# A nanobody against protein arginine N-methyltransferase 6, side chain by side chain

Target sequence: MIEDQVRTDAYHKAIMQDPSFVKDKIVCDVGCGSGILSLFCAQAGAKKVYAIEASQIAMLAKKSVIANGFEDIITVLEGRAEDVELPEKVDVIVSEWMGYMMLYETMLPSVLHIRDKWLKPVSCN

Starting nanobody sequence: QLQLVESGGGLVQAGGSMRLSCAASRNITYYAMGWHRQAPGKQRELVAKIQGVRTKYADSVKGRFTISRDNTKNTVYLQMNSLKVEDTAVYYCAASHFLTHDSYWGQGTQVTVSS

Modelled complex:
Amino acid sequence: MIEDQVRTDAYHKAIMQDPSFVKDKIVCDVGCGSGILSLFCAQAGAKKVYAIEASQIAMLAKKSVIANGFEDIITVLEGRAEDVELPEKVDVIVSEWMGYMMLYETMLPSVLHIRDKWLKPVSCN
Amino acid sequence: QLQLVESGGGLVQAGGSMRLSCAASRNITYYAMGWHRQAPGKQRELVAKIQGVRTKYADSVKGRFTISRDNTKNTVYLQMNSLKVEDTAVYYCAASHFLTHDSYWGQGTQVTVSS
């Protein structure tokens, strides 16, 4: 989880380098794992984060959200991206695999599904 | 082990200003950092917390106190303006790792506001 400090630092830097990317935005974290990217987005000022995780590691993400006091910002949704219903369309999609290898991972279909179904059109703001 | 050392406390006149510093012995990037205070006979209370760009303040200090951090110096600050006698307390720096939830406290620094 925190054992790869170099990778964690890179994700933190990418999100915090331009916080306007997520600030006041509605974000979806596809395959959130332990929730690390969702935590960074909340820390960067995201309005709302929907963190999708199909595996039992979602329980760790939920506990971490509570421990950090972000329950009002981050909602962890257990399930496959293809099966989950979001309550609203989102402005931004993040994934742990997007930072480096998202195009080659088994999660690519899940990210495209969320993009196609839940991502707001780019029209204004 | 993360060690936290507060400094900057002392005696200050009501209406005055003071800046507390908290030096951490290690990188604080992945910690929620905060200031708590304990007045005589009272329970320790949260004064201010900073997690990334998000800050939270006790109602009694909103508009008067500002928490900030400098991760390159592993230091957290509390700027206290328009000080009141009721701000008199021992101020403690606190850290909580956002993944492991390990928490750490400094030794405290006395702030005394005289009328």

The target was protein arginine N-methyltransferase 6, of which the sequence shown may cover only one domain. The site was mostly helical and drew on three stretches of the target: one around D9 and H12, one from I36 to A46, and one around N68 and F70. The nanobody met them with its three binding loops, using T29 and Y30 in CDR1, Q51, V53 and R54 in CDR2, and F98, L99 and H101 in CDR3.

Nothing was measured in a lab: the structures and the outcomes were all computed. Each candidate added one nanobody mutation to the incumbent, the best design up to that point, and was compared with it. Residues are numbered sequentially along each chain, without an antibody numbering scheme.

## Along the three loops

H97->M in CDR3 was predicted to be unfavorable for binding the target. The histidine had made no consistent contact with the target, yet the methionine candidate could not be placed on the site reliably. The contacts did not explain the loss, and the starting design remained the incumbent.

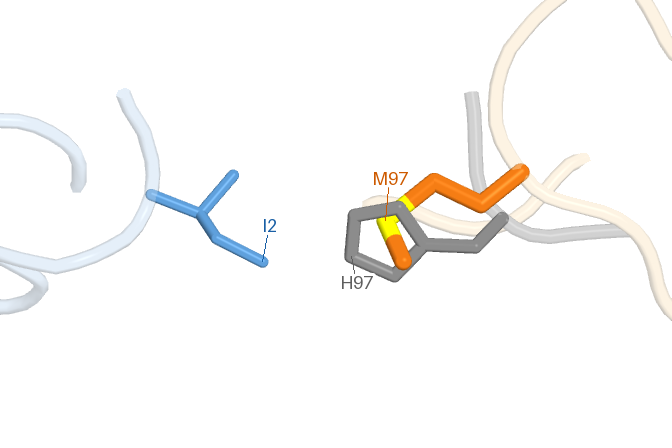
H97->M laid onto the incumbent's pose near target I2, with the old side chain in gray, the new one in orange and the target in blue. In every panel, a dashed line is a polar contact in that particular model; only those that persist from model to model count as bonds in the text.

Checked in silico, Y30->G in CDR1 looked like a downgrade. The tyrosine had rested against target D9, H12 and F40, with hydrogen bonds to both the side chain and the backbone of D9. Glycine has neither a ring to cover that surface nor a hydroxyl to bond with it, which probably explained why the candidate had no dependable binding pose.

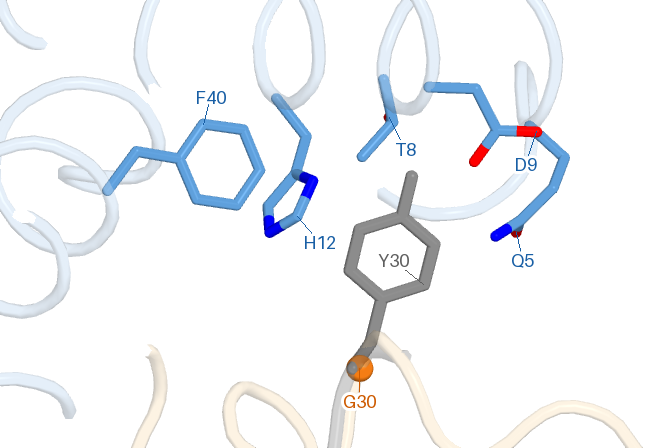
Y30->G laid onto the incumbent's pose, with target Q5, T8, D9, H12 and F40.

Given H97->I, the candidate was expected to fall short of the incumbent in binding. Like methionine, the branched isoleucine left the complex poorly defined. Both are nonpolar, so histidine's polar ring may have helped to shape CDR3 without holding the target itself.

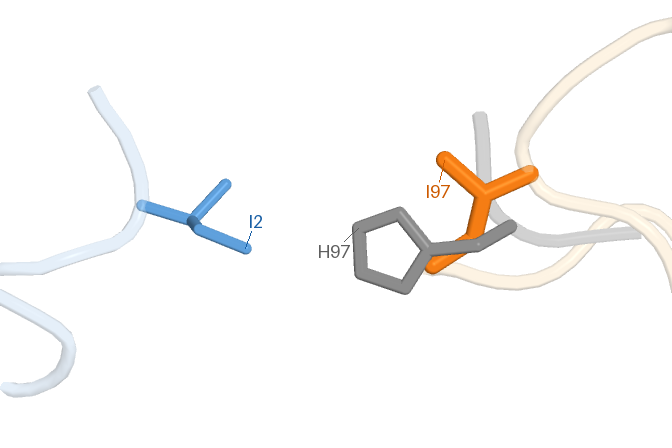
H97->I laid onto the incumbent's pose, near target I2.

Set against the incumbent, the G52->V candidate had inferior predicted binding. This CDR2 glycine had only grazed target Q43, and with valine there, no trustworthy pose emerged. Glycine fits tight spaces and allows backbone angles that other residues resist, and either property could have mattered here.

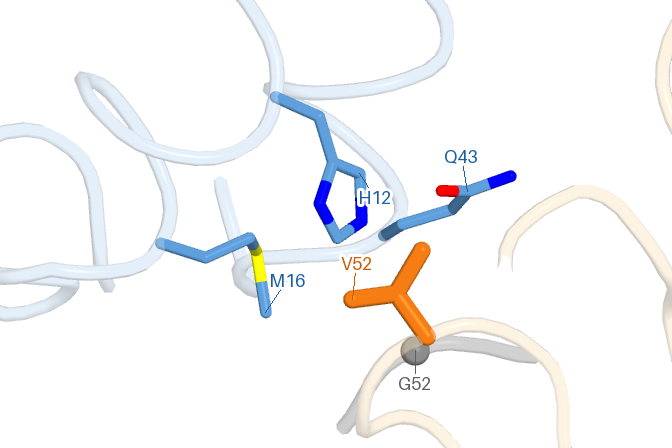
G52->V laid onto the incumbent's pose, with target H12, M16 and Q43.

## Around target Q43 and N68

For F98->T in CDR3, the computed effect on binding was favorable, and this candidate became the incumbent. Phenylalanine had made a hydrogen bond to target N68 through its backbone, but its large ring had no regular partner. Threonine kept that bond, settled against target L39 and added a hydrogen bond to target Q43. Its methyl and hydroxyl groups seemed well matched to a spot where a greasy side chain lay next to a polar one.

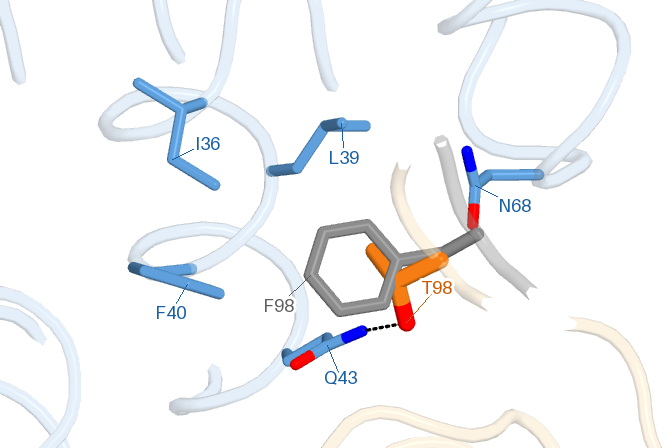
F98->T with target I36, L39, F40, Q43 and N68.

In silico, Q51->L in CDR2 looked like a severe downgrade. Glutamine had made a hydrogen bond to the backbone of target N68 while leaning on target F70, whereas the leucine candidate had no reliable placement. Leucine is of broadly similar size but has no amide, suggesting that nonpolar bulk could not make up for the hydrogen bond.

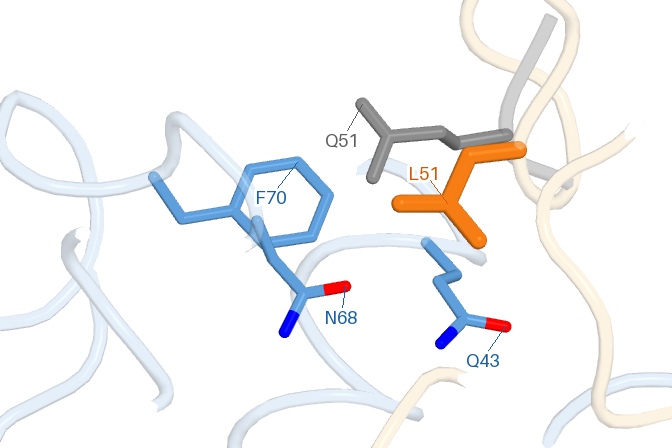
Q51->L with target Q43, N68 and F70.

With Q51->H, binding was expected to fall far short of the incumbent's. The pose was again uncertain, so the contacts with target N68 and F70 could no longer be assigned. Histidine can form hydrogen bonds, but its rigid ring may have been unable to put a donor where the flexible glutamine had put one.

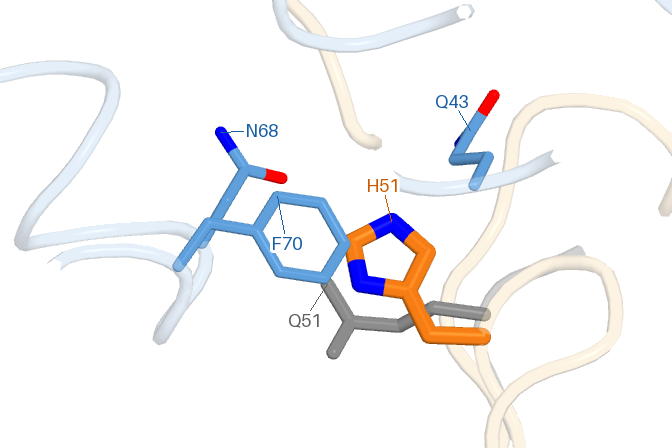
Q51->H with target Q43, N68 and F70.

## The CDR1 and CDR2 surfaces

The Y30->H candidate was compared with the incumbent, and its modelled binding was inferior. Tyrosine had been hydrogen-bonded to target D9 and in contact with target H12 and F40 as well, while histidine held no lasting contact. An aromatic ring alone was apparently not enough. Together with the glycine result, this pointed to a need for tyrosine's reach, its hydroxyl, or both.

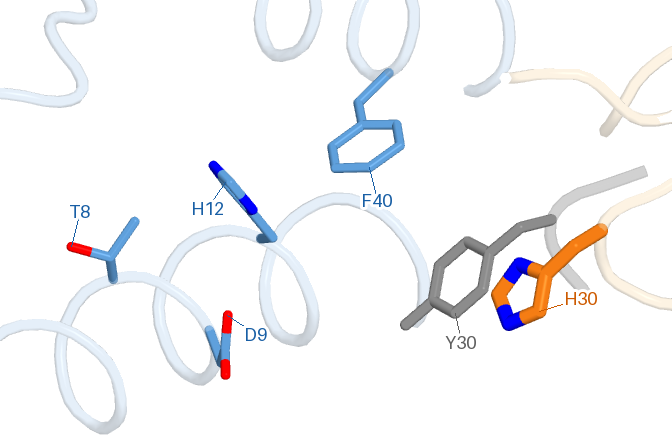
Y30->H with target T8, D9, H12 and F40.

R54->N in CDR2 was predicted to be strongly unfavorable. Arginine had lain along target A42, G45, F70 and I73 and made hydrogen bonds to the backbone of target A42 and A46, where a helix gave way to a loop. Such helix ends often expose carbonyl oxygens, which suit arginine's positively charged tip. Asparagine, short and neutral, probably could not reach them, and the candidate lacked a well-defined pose.

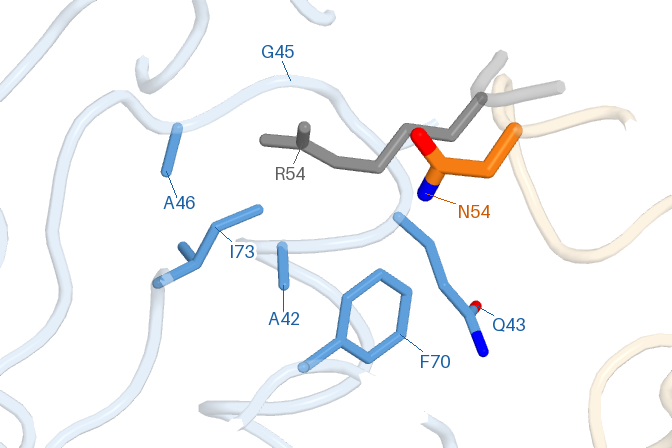
R54->N with target A42, Q43, G45, A46, F70 and I73.

Checked computationally, G52->L looked like a major downgrade. In the incumbent, the glycine had lightly brushed target M16 and Q43. A leucine might seem a natural partner for a methionine, but the candidate could not be positioned with any certainty. As with valine, the added side chain may have crowded the interface or distorted CDR2.

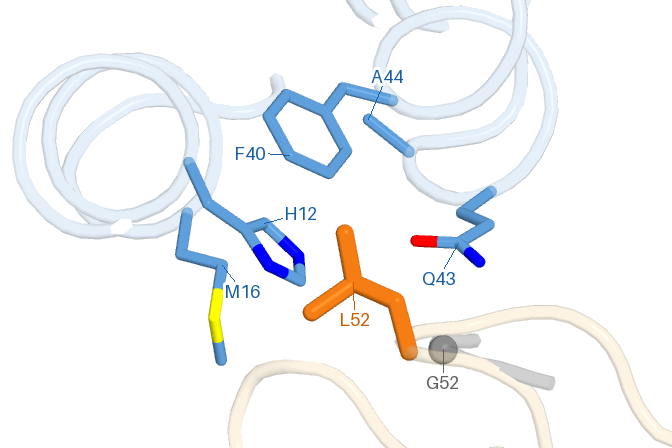
G52->L with target H12, M16, F40, Q43 and A44.

Given K49->Q in CDR2, the candidate was expected to bind less well than the incumbent. Neither lysine nor glutamine kept up a contact with the target, so the contacts offered no explanation. The lost positive charge may have mattered indirectly.

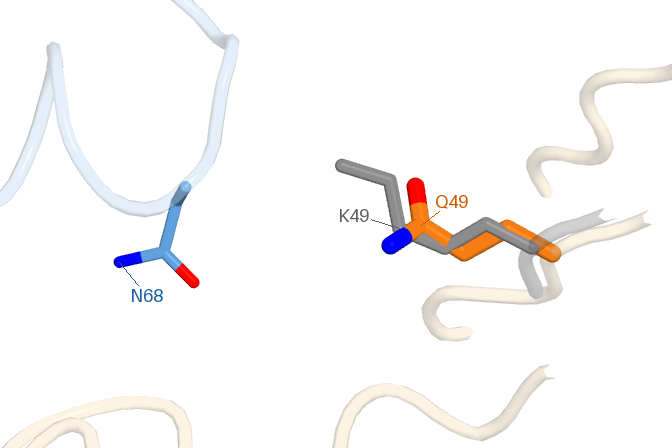
K49->Q near target N68.

Next to the incumbent, the R54->I candidate was far inferior in predicted binding. It had no convincing pose, where arginine had been tied to the backbone of target A42 and A46. Isoleucine could in principle suit target F70 and I73, but its side chain donates no hydrogen bonds. With a polar and a nonpolar replacement both faring badly, arginine's combination of length, charge and donors seemed to be what counted.

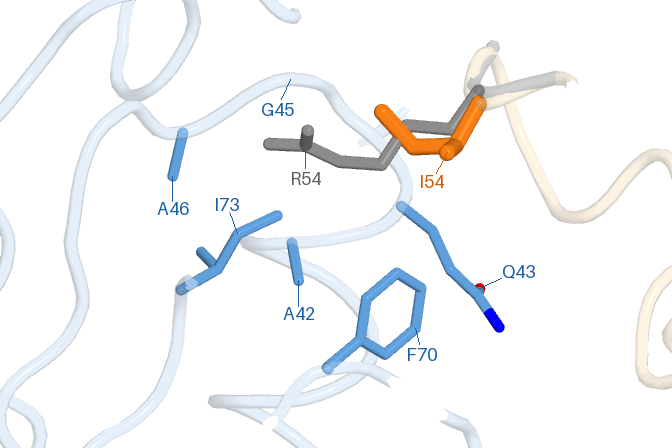
R54->I with target A42, Q43, G45, A46, F70 and I73.

V53->F in CDR2 had a favorable predicted effect on binding and joined F98->T in the incumbent. Valine had sat against target A44, whereas phenylalanine lay against target M16 and P19. The backbone-to-backbone hydrogen bond with target Q43 survived the swap. Methionine and proline both make good partners for an aromatic face, so the gain plausibly came from covering a nonpolar patch that valine had been too short to reach.

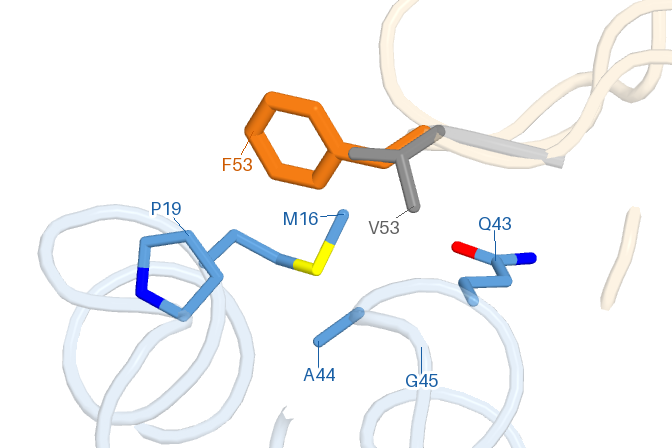
V53->F with target M16, P19, Q43, A44 and G45.

## Facing the target from S64 to F70

In silico, T98->L in CDR3 looked like a steep downgrade. Leucine preserved the bond from its backbone to target N68 but lost threonine's contact with target L39 and its hydrogen bond to target Q43. That left the same bare backbone contact that phenylalanine had made. Both comparisons suggested that a small side chain with a hydroxyl suited this spot better than a larger hydrophobic one.

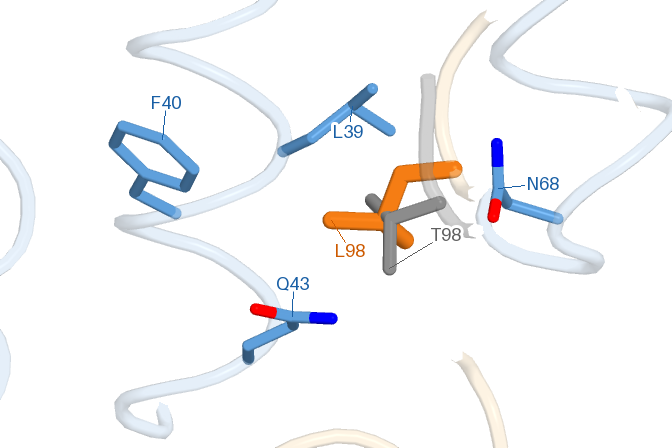
T98->L with target L39, F40, Q43 and N68.

With H101->G in CDR3, the candidate was expected to trail the incumbent in binding. By this stage the histidine was making a hydrogen bond to target S64 and resting against both S64 and A67, while glycine maintained no contact. Those small target residues probably left room for a flat, polar ring to lie along their helix. Glycine may also have loosened the loop.

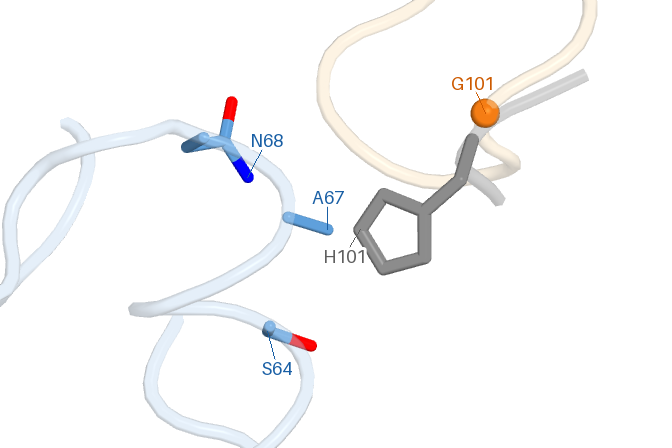
H101->G with target S64, A67 and N68.

Set against the incumbent, the Q51->Y candidate showed far inferior computed binding. Tyrosine might have been imagined stacking on target F70, but no credible pose came out. Aliphatic and aromatic replacements had now both fared badly at this CDR2 position, strengthening the inference that glutamine had the particular shape needed to bond with the backbone of target N68.

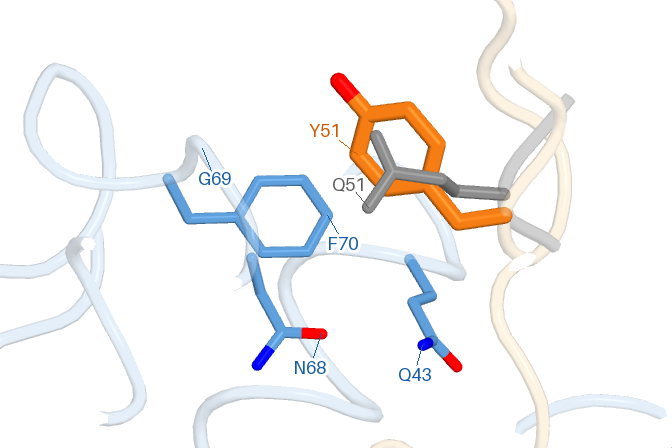
Q51->Y with target Q43, N68, G69 and F70.

## Near target A67, M16 and H12

For S96->L in CDR3, the predicted effect on binding was favorable, and the mutation was carried forward with F98->T and V53->F. Serine had made no persistent contact, and leucine only skimmed target A67. So light a touch did not fully explain the gain. Leucine may have added a little nonpolar cover or steadied the loop.

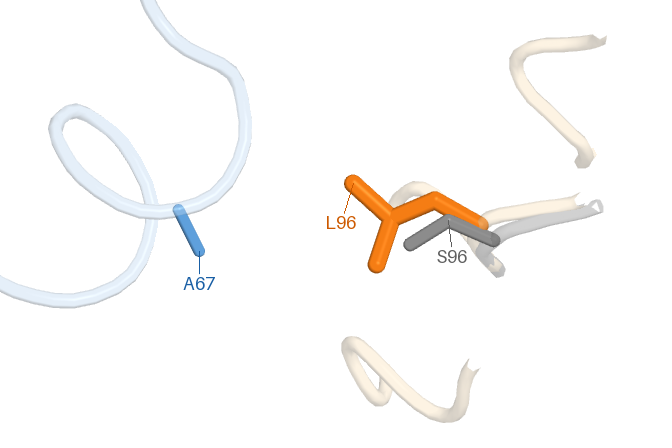
S96->L near target A67.

Checked in silico, G52->F in CDR2 looked like a large downgrade. Glycine's glancing contacts with target M16 and Q43 gave way to a complex with no dependable arrangement. The same side chain that had helped next door at position 53 fared poorly here, as valine and leucine had, consistent with a lack of room or a backbone shape that needed glycine.

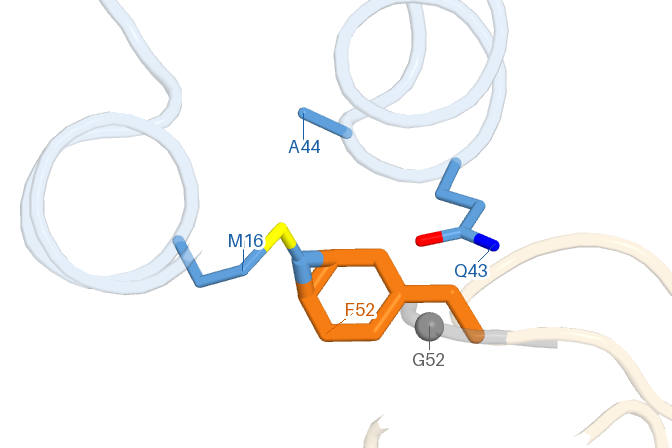
G52->F with target M16, Q43 and A44.

Given T29->D in CDR1, the candidate was expected to roughly equal the incumbent in binding, and the mutation was not kept. Threonine and aspartate each made only faint contact with target H12. The nanobody's neighboring Y30 lost its packing against target D9, but neither that loss nor the new negative charge produced a clear net effect.

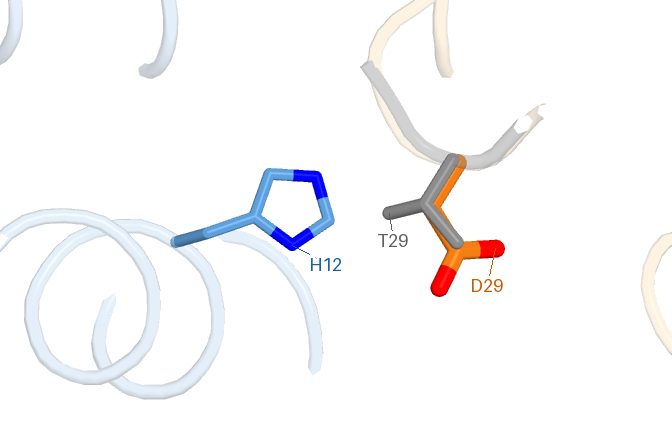
T29->D near target H12.

## The whole interface

The best design overall combined V53->F, S96->L and F98->T. It was predicted to bind far better than the starting nanobody, and its interface was modelled with confidence.

Final nanobody sequence: QLQLVESGGGLVQAGGSMRLSCAASRNITYYAMGWHRQAPGKQRELVAKIQGFRTKYADSVKGRFTISRDNTKNTVYLQMNSLKVEDTAVYYCAALHTLTHDSYWGQGTQVTVSS

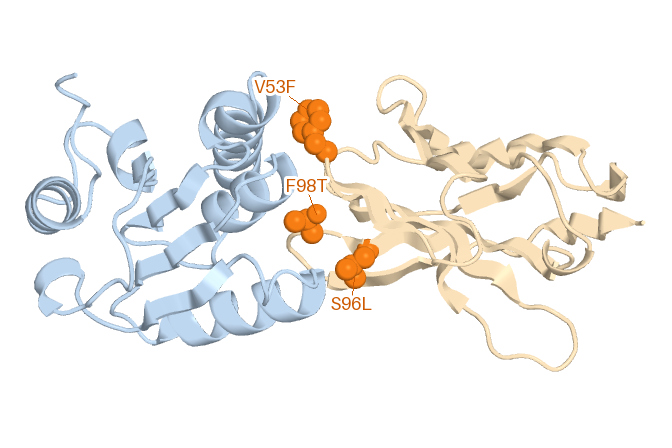
The whole final complex, with the target in pale blue, the nanobody in pale orange and the side chains changed by V53->F/S96->L/F98->T as orange spheres.

In CDR1, the predictions favored a tyrosine at position 30, long enough to hydrogen-bond to target D9 while covering target T8, H12 and F40. In CDR2, they favored a grip on the target's backbone, with a glutamine at 51 bonding to target N68 and an arginine at 54 bonding to target A42 and A46. Between those two, they preferred a glycine at 52 and an aromatic ring at 53 that could reach target M16 and P19.

In CDR3, they favored a small hydroxyl-bearing threonine at 98 beside target L39 and Q43, a histidine at 101 against target S64 and A67, and leucine over serine at 96. The nanobody's L99 also lay against target I36, although no candidate tested its importance.

The predictions argued against adding bulk at nanobody position 52, shortening the side chains at 30, 54 or 101, exchanging the amide at 51, or placing a large hydrophobic residue at 98. They also favored keeping the nanobody's K49 and H97, where every replacement tried lowered predicted binding even though neither residue had a consistent contact with the target.